Researcher: This site sets a mixed chemical problem. Greasy leucines and an alanine sit among basic side chains and exposed backbone, so a binder has to bury oily surface without leaving polar groups unsatisfied. The target is UPF0235 protein KGY41_05715 from Desulfovermiculus, and the starting binder is a nanobody.
Target sequence: MYKADQCIQPQSQGCQIRIWVQPGAKKTELAGLYQGCIKVRLKAPPVDNKANRELVAFLAHTLGLKPRHIRLTSGQNSRKKIFHIQMDAQPDVSSLRRALCP
Starting nanobody: QVQLVESGGGLVQAGGSLRLSCAVSGRTDNIIIYGWFRQAPGKEREFVATISAPGGRTLYADSVKGRFTISRDTAKNMVFLQMNSLKIEDTALYYCAVRTRPGPGSAYEVSAYDYWGQGTQVTVSS

Predicted structure:
Amino acid sequence: MYKADQCIQPQSQGCQIRIWVQPGAKKTELAGLYQGCIKVRLKAPPVDNKANRELVAFLAHTLGLKPRHIRLTSGQNSRKKIFHIQMDAQPDVSSLRRALCP
Amino acid sequence: QVQLVESGGGLVQAGGSLRLSCAVSGRTDNIIIYGWFRQAPGKEREFVATISAPGGRTLYADSVKGRFTISRDTAKNMVFLQMNSLKIEDTALYYCAVRTRPGPGSAYEVSAYDYWGQGTQVTVSS
């Protein structure tokens, strides 16, 4: 039985994803895997919730979702963040991994 | 490379229905978003609807919400646009498009999509 990647795990009505944030970048982009997380370079500076909002917007835009479908569940003040991505159907972890971990 | 071929356009009376199809071929395993856009004469290409590959969630332009439905047949690599209650304002060349690259661009933006079909004409008459 194949175990899900530690950075993406299925959950009820969606998936959990683990993100490693590198703030202060020139542009927001996916940057591969880092320490069992999907690494994202963020353009926003590290202030309060601004980086979190930019990350939610980036994920929503990339995946064709609305921000309300992406909820920060852990790591509000940490570079290591955990999100729940709400999906209507049974989550396709393989497709999500291809989109976020090319 | 991804290739997209639209079909199903035509002439229809206002209030009628059409179903557009998009056959998707080539490298389809990295597609993130499937979308429909349209371009009326003298206007810029505009967002109509999208369906997210990973979870199947859909987005619609306000002008078509409740009348149009986007769907996929994943086994056949097809994308559909069911268009009901058609209006004269829906007259346009309809394009299928896919996004294969992550980025900050919104699903509503033409620039977020890297492969496009040639389009299929929909003409709605009174």
């Amino acid at each position: 039985m194949y175990k899900a990647d530690q950075c993406i795990q299925p959950q009820s009505q969606g998936c959990q994803i683990r993100i490693w944030v590198q703030p202060g970048a020139k542009k927001t982009e996916l940057a591969g895997l880092y320490q069992g997380c999907i690494k994202v370079r963020l353009k926003a500076p590290p202030v309060d919730n601004k980086a979190n909002r930019e990350l939610v917007a980036f994920l929503a835009h990339t995946l064709g979702l609305k921000p309300r479908h992406i909820r920060l569940t852990s790591g509000q003040n940490s570079r290591k963040k955990i999100f729940h991505i709400q999906m209507d159907a049974q989550p396709d972890v393989s497709s999500l991994r291809r989109a976020l971990c090319p | 490379q991804v290739q997209l071929v639209e079909s199903g356009g035509g002439l229809v009376q206002a209030g009628g229905s059409l179903r557009l199809s998009c056959a998707v071929s080539g490298r389809t395993d990295n597609i993130i978003i499937y979308g429909w856009f349209r371009q009326a004469p003298g206007k810029e290409r505009e967002f109509v609807a999208t369906i997210s590959a990973p979870g199947g969630r859909t987005l619609y332009a306000d002008s078509v919400k409740g009348r149009f439905t986007i769907s996929r047949d994943t086994a056949k690599n097809m994308v559909f646009l069911q268009m009901n209650s058609l209006k004269i304002e829906d007259t346009a060349l309809y394009y299928c498009a896919v996004r294969t690259r992550p980025g900050p661009g919104s699903a509503y933006e033409v620039s977020a999509y890297d492969y496009w079909g040639q389009g299929t004409q929909v003409t709605v008459s009174s």
What does the starting interface look like?

Modeller: All three CDR loops take part. In CDR1, the binder's I32 and I33 pack around the target's L63. In CDR2, P54 covers S95 and L96, L59 lies along G64 and K66, and R57 forms a salt bridge with D88. In CDR3, P102 packs on L30 and T62, while the backbones of G103 and P104 hydrogen-bond to T62 and H61. Numbering runs sequentially along each chain, so it isn't a standard antibody scheme. The structures are computed, and so are the binding changes: they are a model's predictions, not observations.

Researcher: Start in CDR3. Would P104Y + S106E disrupt binding to the target?

Modeller: Yes, the model predicts a large loss, so the template stays as it is. P104 packs on the target's F58 and S106 on its H61. The variant gives no reliable pose, so its new contacts can't be read. E106 may be a poor replacement because it is larger than serine and charged, but the two swaps can't be separated.

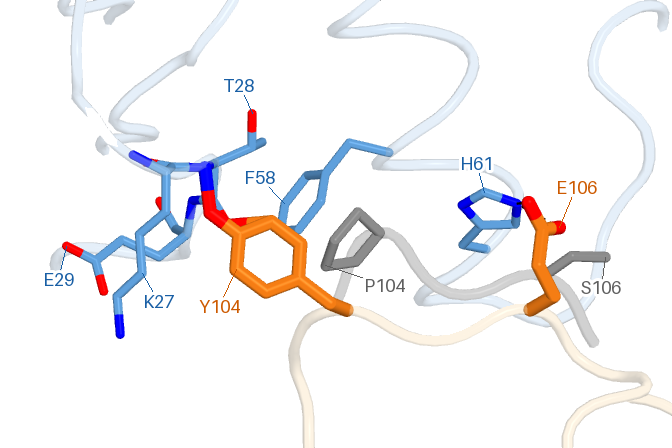
P104Y + S106E near the target's F58 and H61, with the old side chains in gray, the new ones in orange and the target's residues in blue. Throughout, dashed lines are the polar contacts of just the one model drawn; some don't hold up in repeat predictions, and the text doesn't count them.

Researcher: Is binding gained or reduced with I33W + R57S + G105D, which touches all three loops?

Modeller: Reduced, and by a wide margin in the prediction; the template is kept. I33 packs on the target's L63 and G64. R57 reaches L65, H69 and M87, and pairs with D88. Serine is too short and uncharged to keep that pairing, and tryptophan may be too bulky for isoleucine's place. With no dependable pose and three swaps at once, the blame can't be assigned.

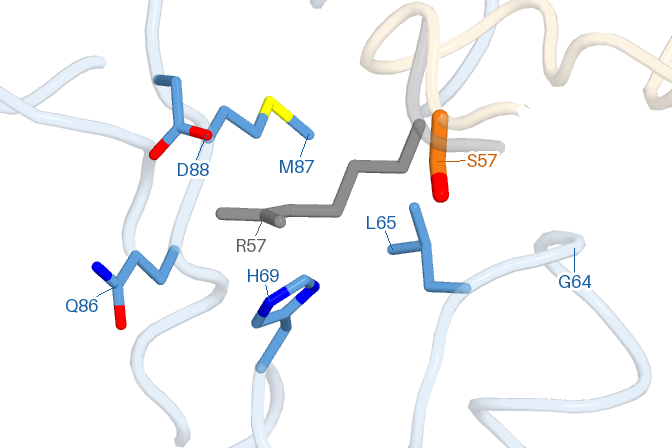
R57S beside the target's L65, H69, Q86, M87 and D88.

Researcher: What does P104M + A107H do to the binder's affinity for the target?

Modeller: It lowers it sharply, according to the model, and the template is unchanged. P104 has its packing on the target's F58 and a backbone hydrogen bond to H61, while A107 only grazes H61 and G64. Histidine is much larger than alanine and may crowd that spot. The modelled pose is too uncertain to show which swap matters.

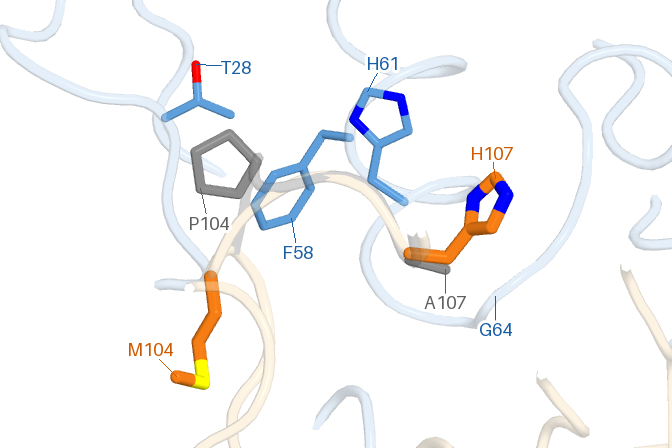
P104M + A107H laid onto the earlier design's pose, near the target's T28, F58, H61 and G64.

Researcher: Would I32L, a single swap in CDR1, disrupt binding to the target?

Modeller: No, it is predicted to enhance binding, and L32 joins the template. The contacts don't clearly explain why. I32 packs on the target's T62, L63 and A99, whereas L32 keeps only A99. Nearby, the binder's D29 trades a backbone hydrogen bond to R98 for a salt bridge with it, and P54 picks up M87. The swap does keep the side chain greasy and the same size, which suits an oily neighborhood.

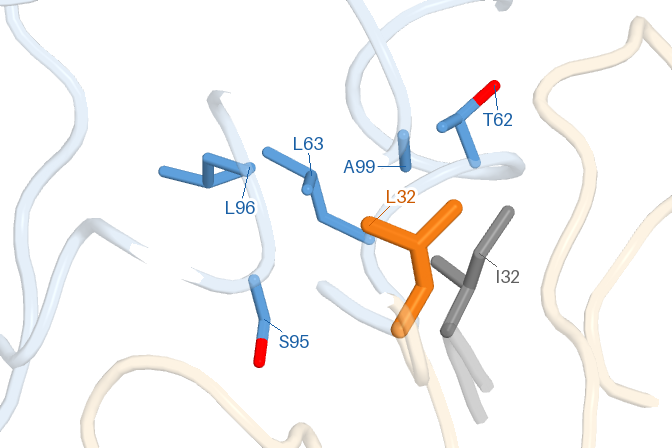
I32L near the target's T62, L63, L96 and A99.

Researcher: Is binding gained or reduced with G55V + S106T?

Modeller: Gained, in the model's estimate, and both swaps carry forward. G55 has no side chain and only skims the target's M87, D88 and A89. V55 packs on L65, I85 and M87, so added greasy surface is a plausible reason for the gain. T106 still packs on H61, as S106 does. There are costs too: D29 loses its salt bridge with R98, and R57 its hydrogen bond to the backbone of Q86. The two swaps are not tested apart.

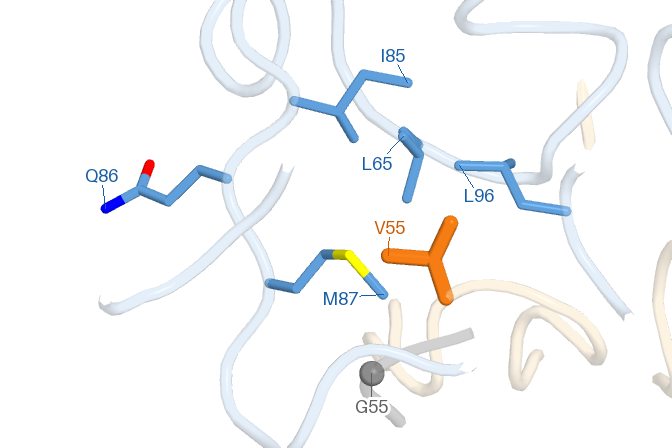
G55V facing the target's L65, I85 and M87.

Researcher: What does D29E do to the binder's affinity for the target?

Modeller: Nothing meaningful; predicted affinity holds steady, and D29 stays in the template. Both side chains carry a negative charge, and both come only loosely near the target's R98. With the charge kept and no firm contact made, little changes.

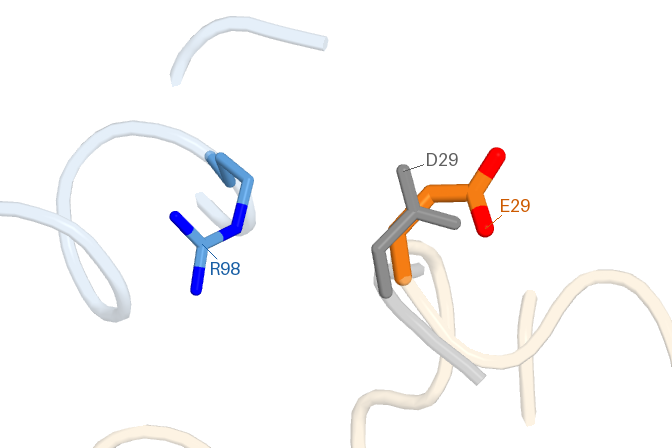
D29E near the target's R98.

Researcher: Would I33P + S52I disrupt binding to the target?

Modeller: Yes, severely, by the model's reckoning, and the template is retained. I33 packs on the target's L63 and G64, while the side chain of S52 hydrogen-bonds to the backbone of L63. Isoleucine at 52 can't make that hydrogen bond, which may be part of the loss. Proline at 33 may contribute as well, and without a trustworthy pose the shares stay unknown.

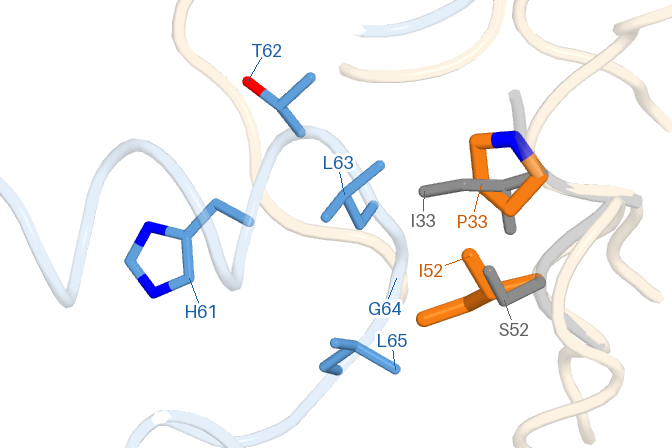
I33P + S52I laid onto the earlier design's pose, near the target's T62, L63 and G64.

Researcher: Is binding gained or reduced with P102M + G103Q in CDR3?

Modeller: Reduced, with a large predicted drop, so neither swap is kept. P102 packs on the target's L30 and T62, and the backbone of G103 hydrogen-bonds to T62. Glutamine puts a sizeable side chain where glycine has none, which could disturb that close approach. The pose is unsettled, and this pair alone can't say which swap does the harm.

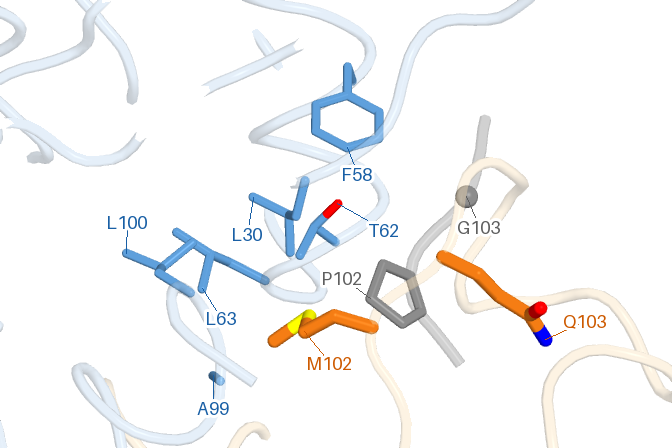
P102M + G103Q near the target's L30, F58, T62 and L63.

Researcher: What does D29K + R57T + P104F do to the binder's affinity for the target?

Modeller: It raises it, the model predicts, and all three swaps enter the template. On contacts alone, two of them look unhelpful. K29 puts a positive charge near the target's R98, and T57 keeps packing on L65 but gives up R57's links to H69 and D88. F104 is different: it packs on T28, E54, A57 and F58 and keeps the backbone hydrogen bond to H61. That broad aromatic surface may outweigh the losses, though the three swaps arrive together.

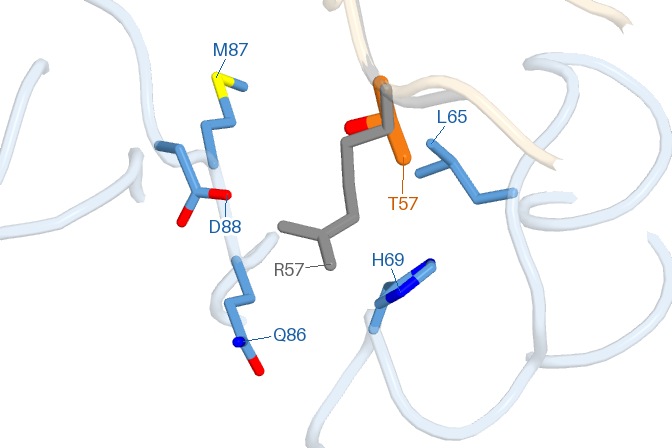
R57T beside the target's L65, H69 and D88.

Researcher: Would I33G disrupt binding to the target?

Modeller: Yes, and the predicted loss is large; I33 stays. This swap stands alone, so the effect belongs to position 33. Isoleucine packs on the target's L63 and G64, while glycine holds no steady contact. Some neighbors adjust, with L32 reaching T62 and P54 reaching L63, but L59 loses K66 and F104 loses T28 and E54. Removing the greasy side chain probably leaves a gap the others don't fill.

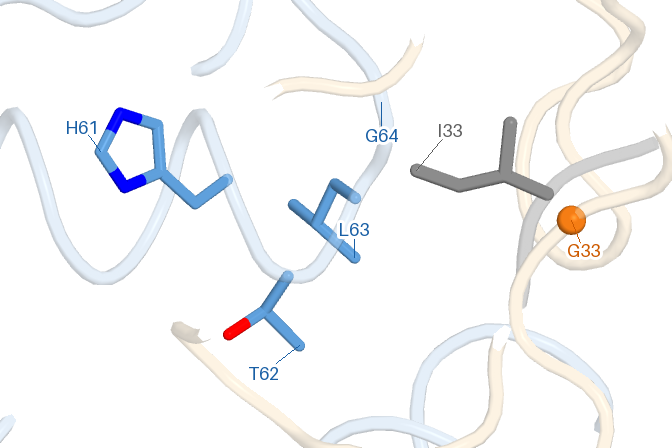
I33G near the target's T62, L63 and G64.

Researcher: Is binding gained or reduced with G105Y?

Modeller: Neither; the prediction is essentially unchanged, and G105 remains in the template. Glycine and tyrosine alike just skim the target's H61. The new ring seems to find nothing to pack against, so its size brings no benefit and no evident harm.

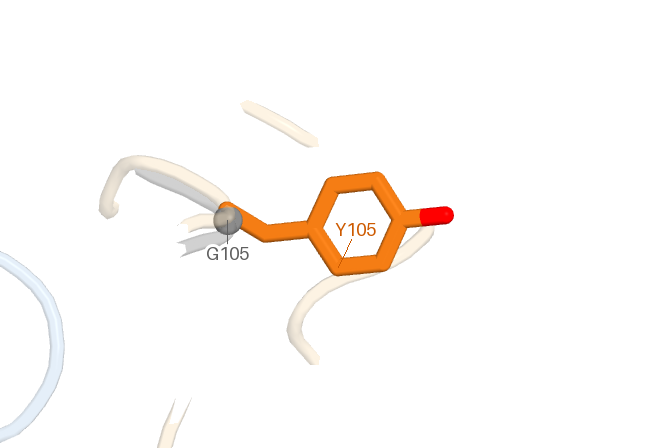
G105Y, with no target residue close enough to be drawn.

Researcher: What does G103Y, two positions earlier, do to the binder's affinity for the target?

Modeller: It lowers it a great deal in the model, and G103 is kept. The backbone hydrogen bond from G103 to the target's T62 disappears, leaving Y103 with only glancing contact to H61 and T62. F104 also lets go of T28, while S52 gains packing on G64. A bulky side chain here likely holds the loop off the target. Since the swap is alone, the loss is its own.

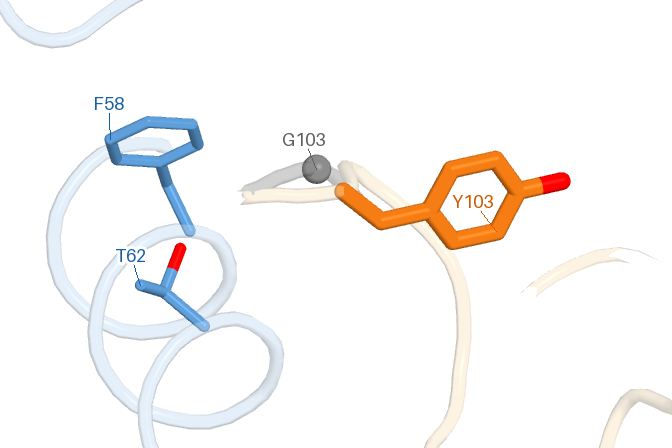
G103Y near the target's F58 and T62.

Researcher: Would L32Y disrupt binding to the target?

Modeller: Yes, strongly, in the model's view, and L32 stays. Leucine packs on the target's A99. Tyrosine is larger and carries a polar hydroxyl, which may suit this small, greasy contact poorly. No convincing pose emerges, so that remains an inference.

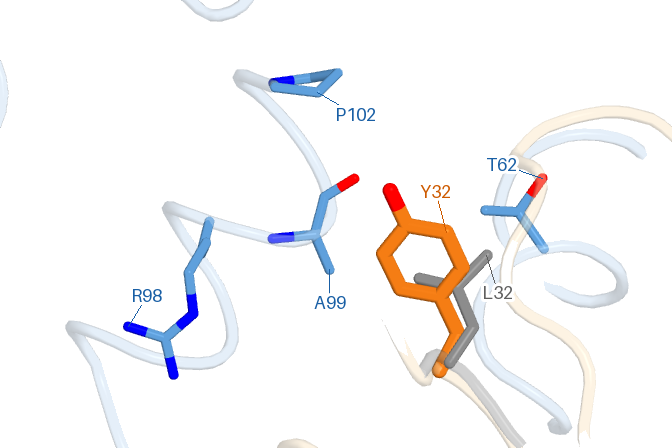
L32Y laid onto the earlier design's pose, near the target's T62, R98 and A99.

Researcher: Is binding gained or reduced with P54F in CDR2?

Modeller: Reduced, again by a large predicted margin, and P54 is retained. The contact list doesn't explain it: both P54 and F54 pack on the target's S95, L96 and A99. Phenylalanine is bigger, so a strained fit is possible, but the contacts don't show one.

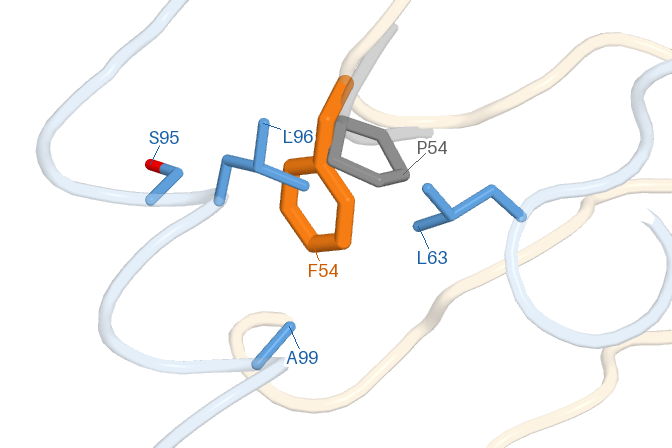
P54F near the target's L63, S95, L96 and A99.

Researcher: What does K29D + F104I do to the binder's affinity for the target?

Modeller: It lowers it, plainly though not drastically, by prediction; the template keeps K29 and F104. D29 removes the like charge near the target's R98 but makes no firm contact. I104 gives up F104's packing on T28, E54, A57 and F58, and its backbone hydrogen bond to H61. Losing the aromatic surface is the likelier cause, though the swaps come as a pair.

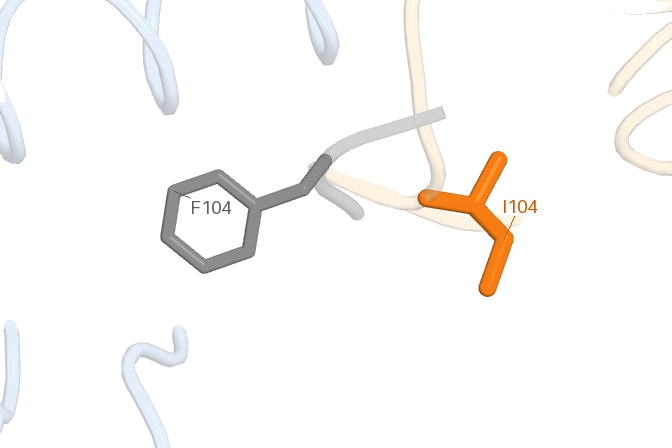
F104I with the old binder laid onto the new pose, where no target residue is close enough to be drawn.

Researcher: Would L59E disrupt binding to the target?

Modeller: Yes, heavily, the model suggests, and L59 stays. Leucine packs on the target's L65 and K66. E59 forms a salt bridge with K66 but loses the packing on L65. The new charge pair apparently doesn't repay the lost greasy contact.

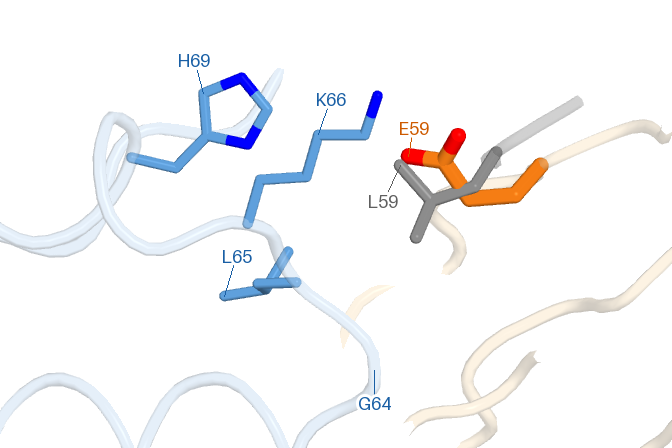
L59E beside the target's L65 and K66.

Researcher: Is binding gained or reduced with L59R + F104P?

Modeller: Reduced, by a large amount in the prediction, and the template stands. The side chain of R59 hydrogen-bonds to the backbone of the target's L65 and packs on K66, placing two positive charges close together. P104 keeps the backbone hydrogen bond to H61 but loses the packing on T28, E54, A57 and F58. Either change could hurt, and the pair doesn't divide the loss.

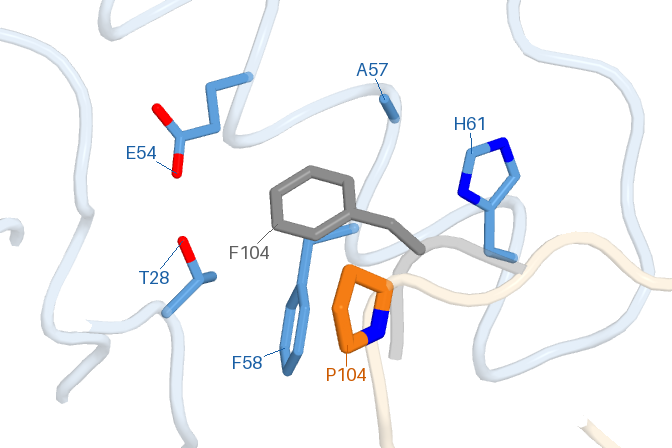
F104P near the target's T28, E54, A57, F58 and H61.

Researcher: Which design does that leave as the overall best?

Modeller: The one completed by D29K + R57T + P104F, which also carries I32L, G55V and S106T. Its predicted improvement over the starting nanobody is large, and its modelled interface is confident.
Best design: QVQLVESGGGLVQAGGSLRLSCAVSGRTKNILIYGWFRQAPGKEREFVATISAPVGTTLYADSVKGRFTISRDTAKNMVFLQMNSLKIEDTALYYCAVRTRPGFGTAYEVSAYDYWGQGTQVTVSS

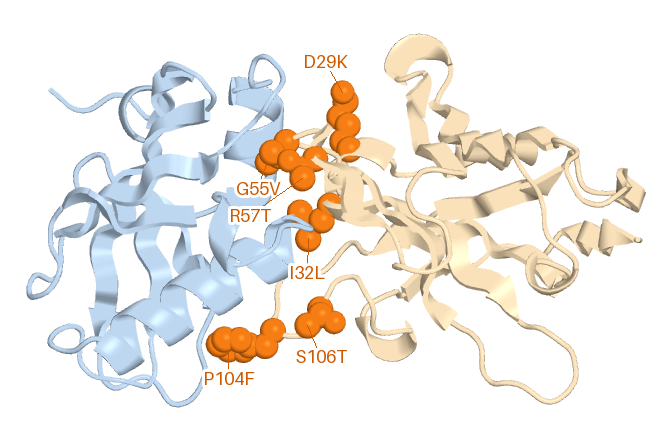
The whole final complex, with the target in pale blue, the binder in pale orange and the side chains that differ from the start as orange spheres.

Researcher: So what does this target want from a binder?

Modeller: The predictions favor a greasy core with compact loops around it. I33 belongs against the target's L63 and G64: glycine alone costs a lot there, and tryptophan and proline appear only in losing combinations. Position 32 favors leucine over isoleucine and rejects tyrosine. Position 59 favors leucine on L65 and K66, since a glutamate that pairs with K66 still loses heavily.

Some places call for small or rigid residues. G103 lets the backbone meet T62, and tyrosine there is costly. P54 fits S95, L96 and A99 better than phenylalanine does, for reasons the contacts don't reveal. S52 and P102 are worth keeping, though each is tested only alongside another swap.

At 104, phenylalanine offers the broadest packing, around F58, and the variants that replace it with isoleucine or proline both lose. Its own share is unproven, because it arrives with two other swaps and leaves with one. V55 and T106 come in together with a gain, so they make a reasonable pair to keep.

Charge matters less than it first seems. Aspartate and glutamate are equivalent at 29, and the best design has lysine there despite R98. It also does without R57's salt bridge to D88. The things to avoid are trading greasy contact for a lone charge pair, and putting bulk where the loops press close.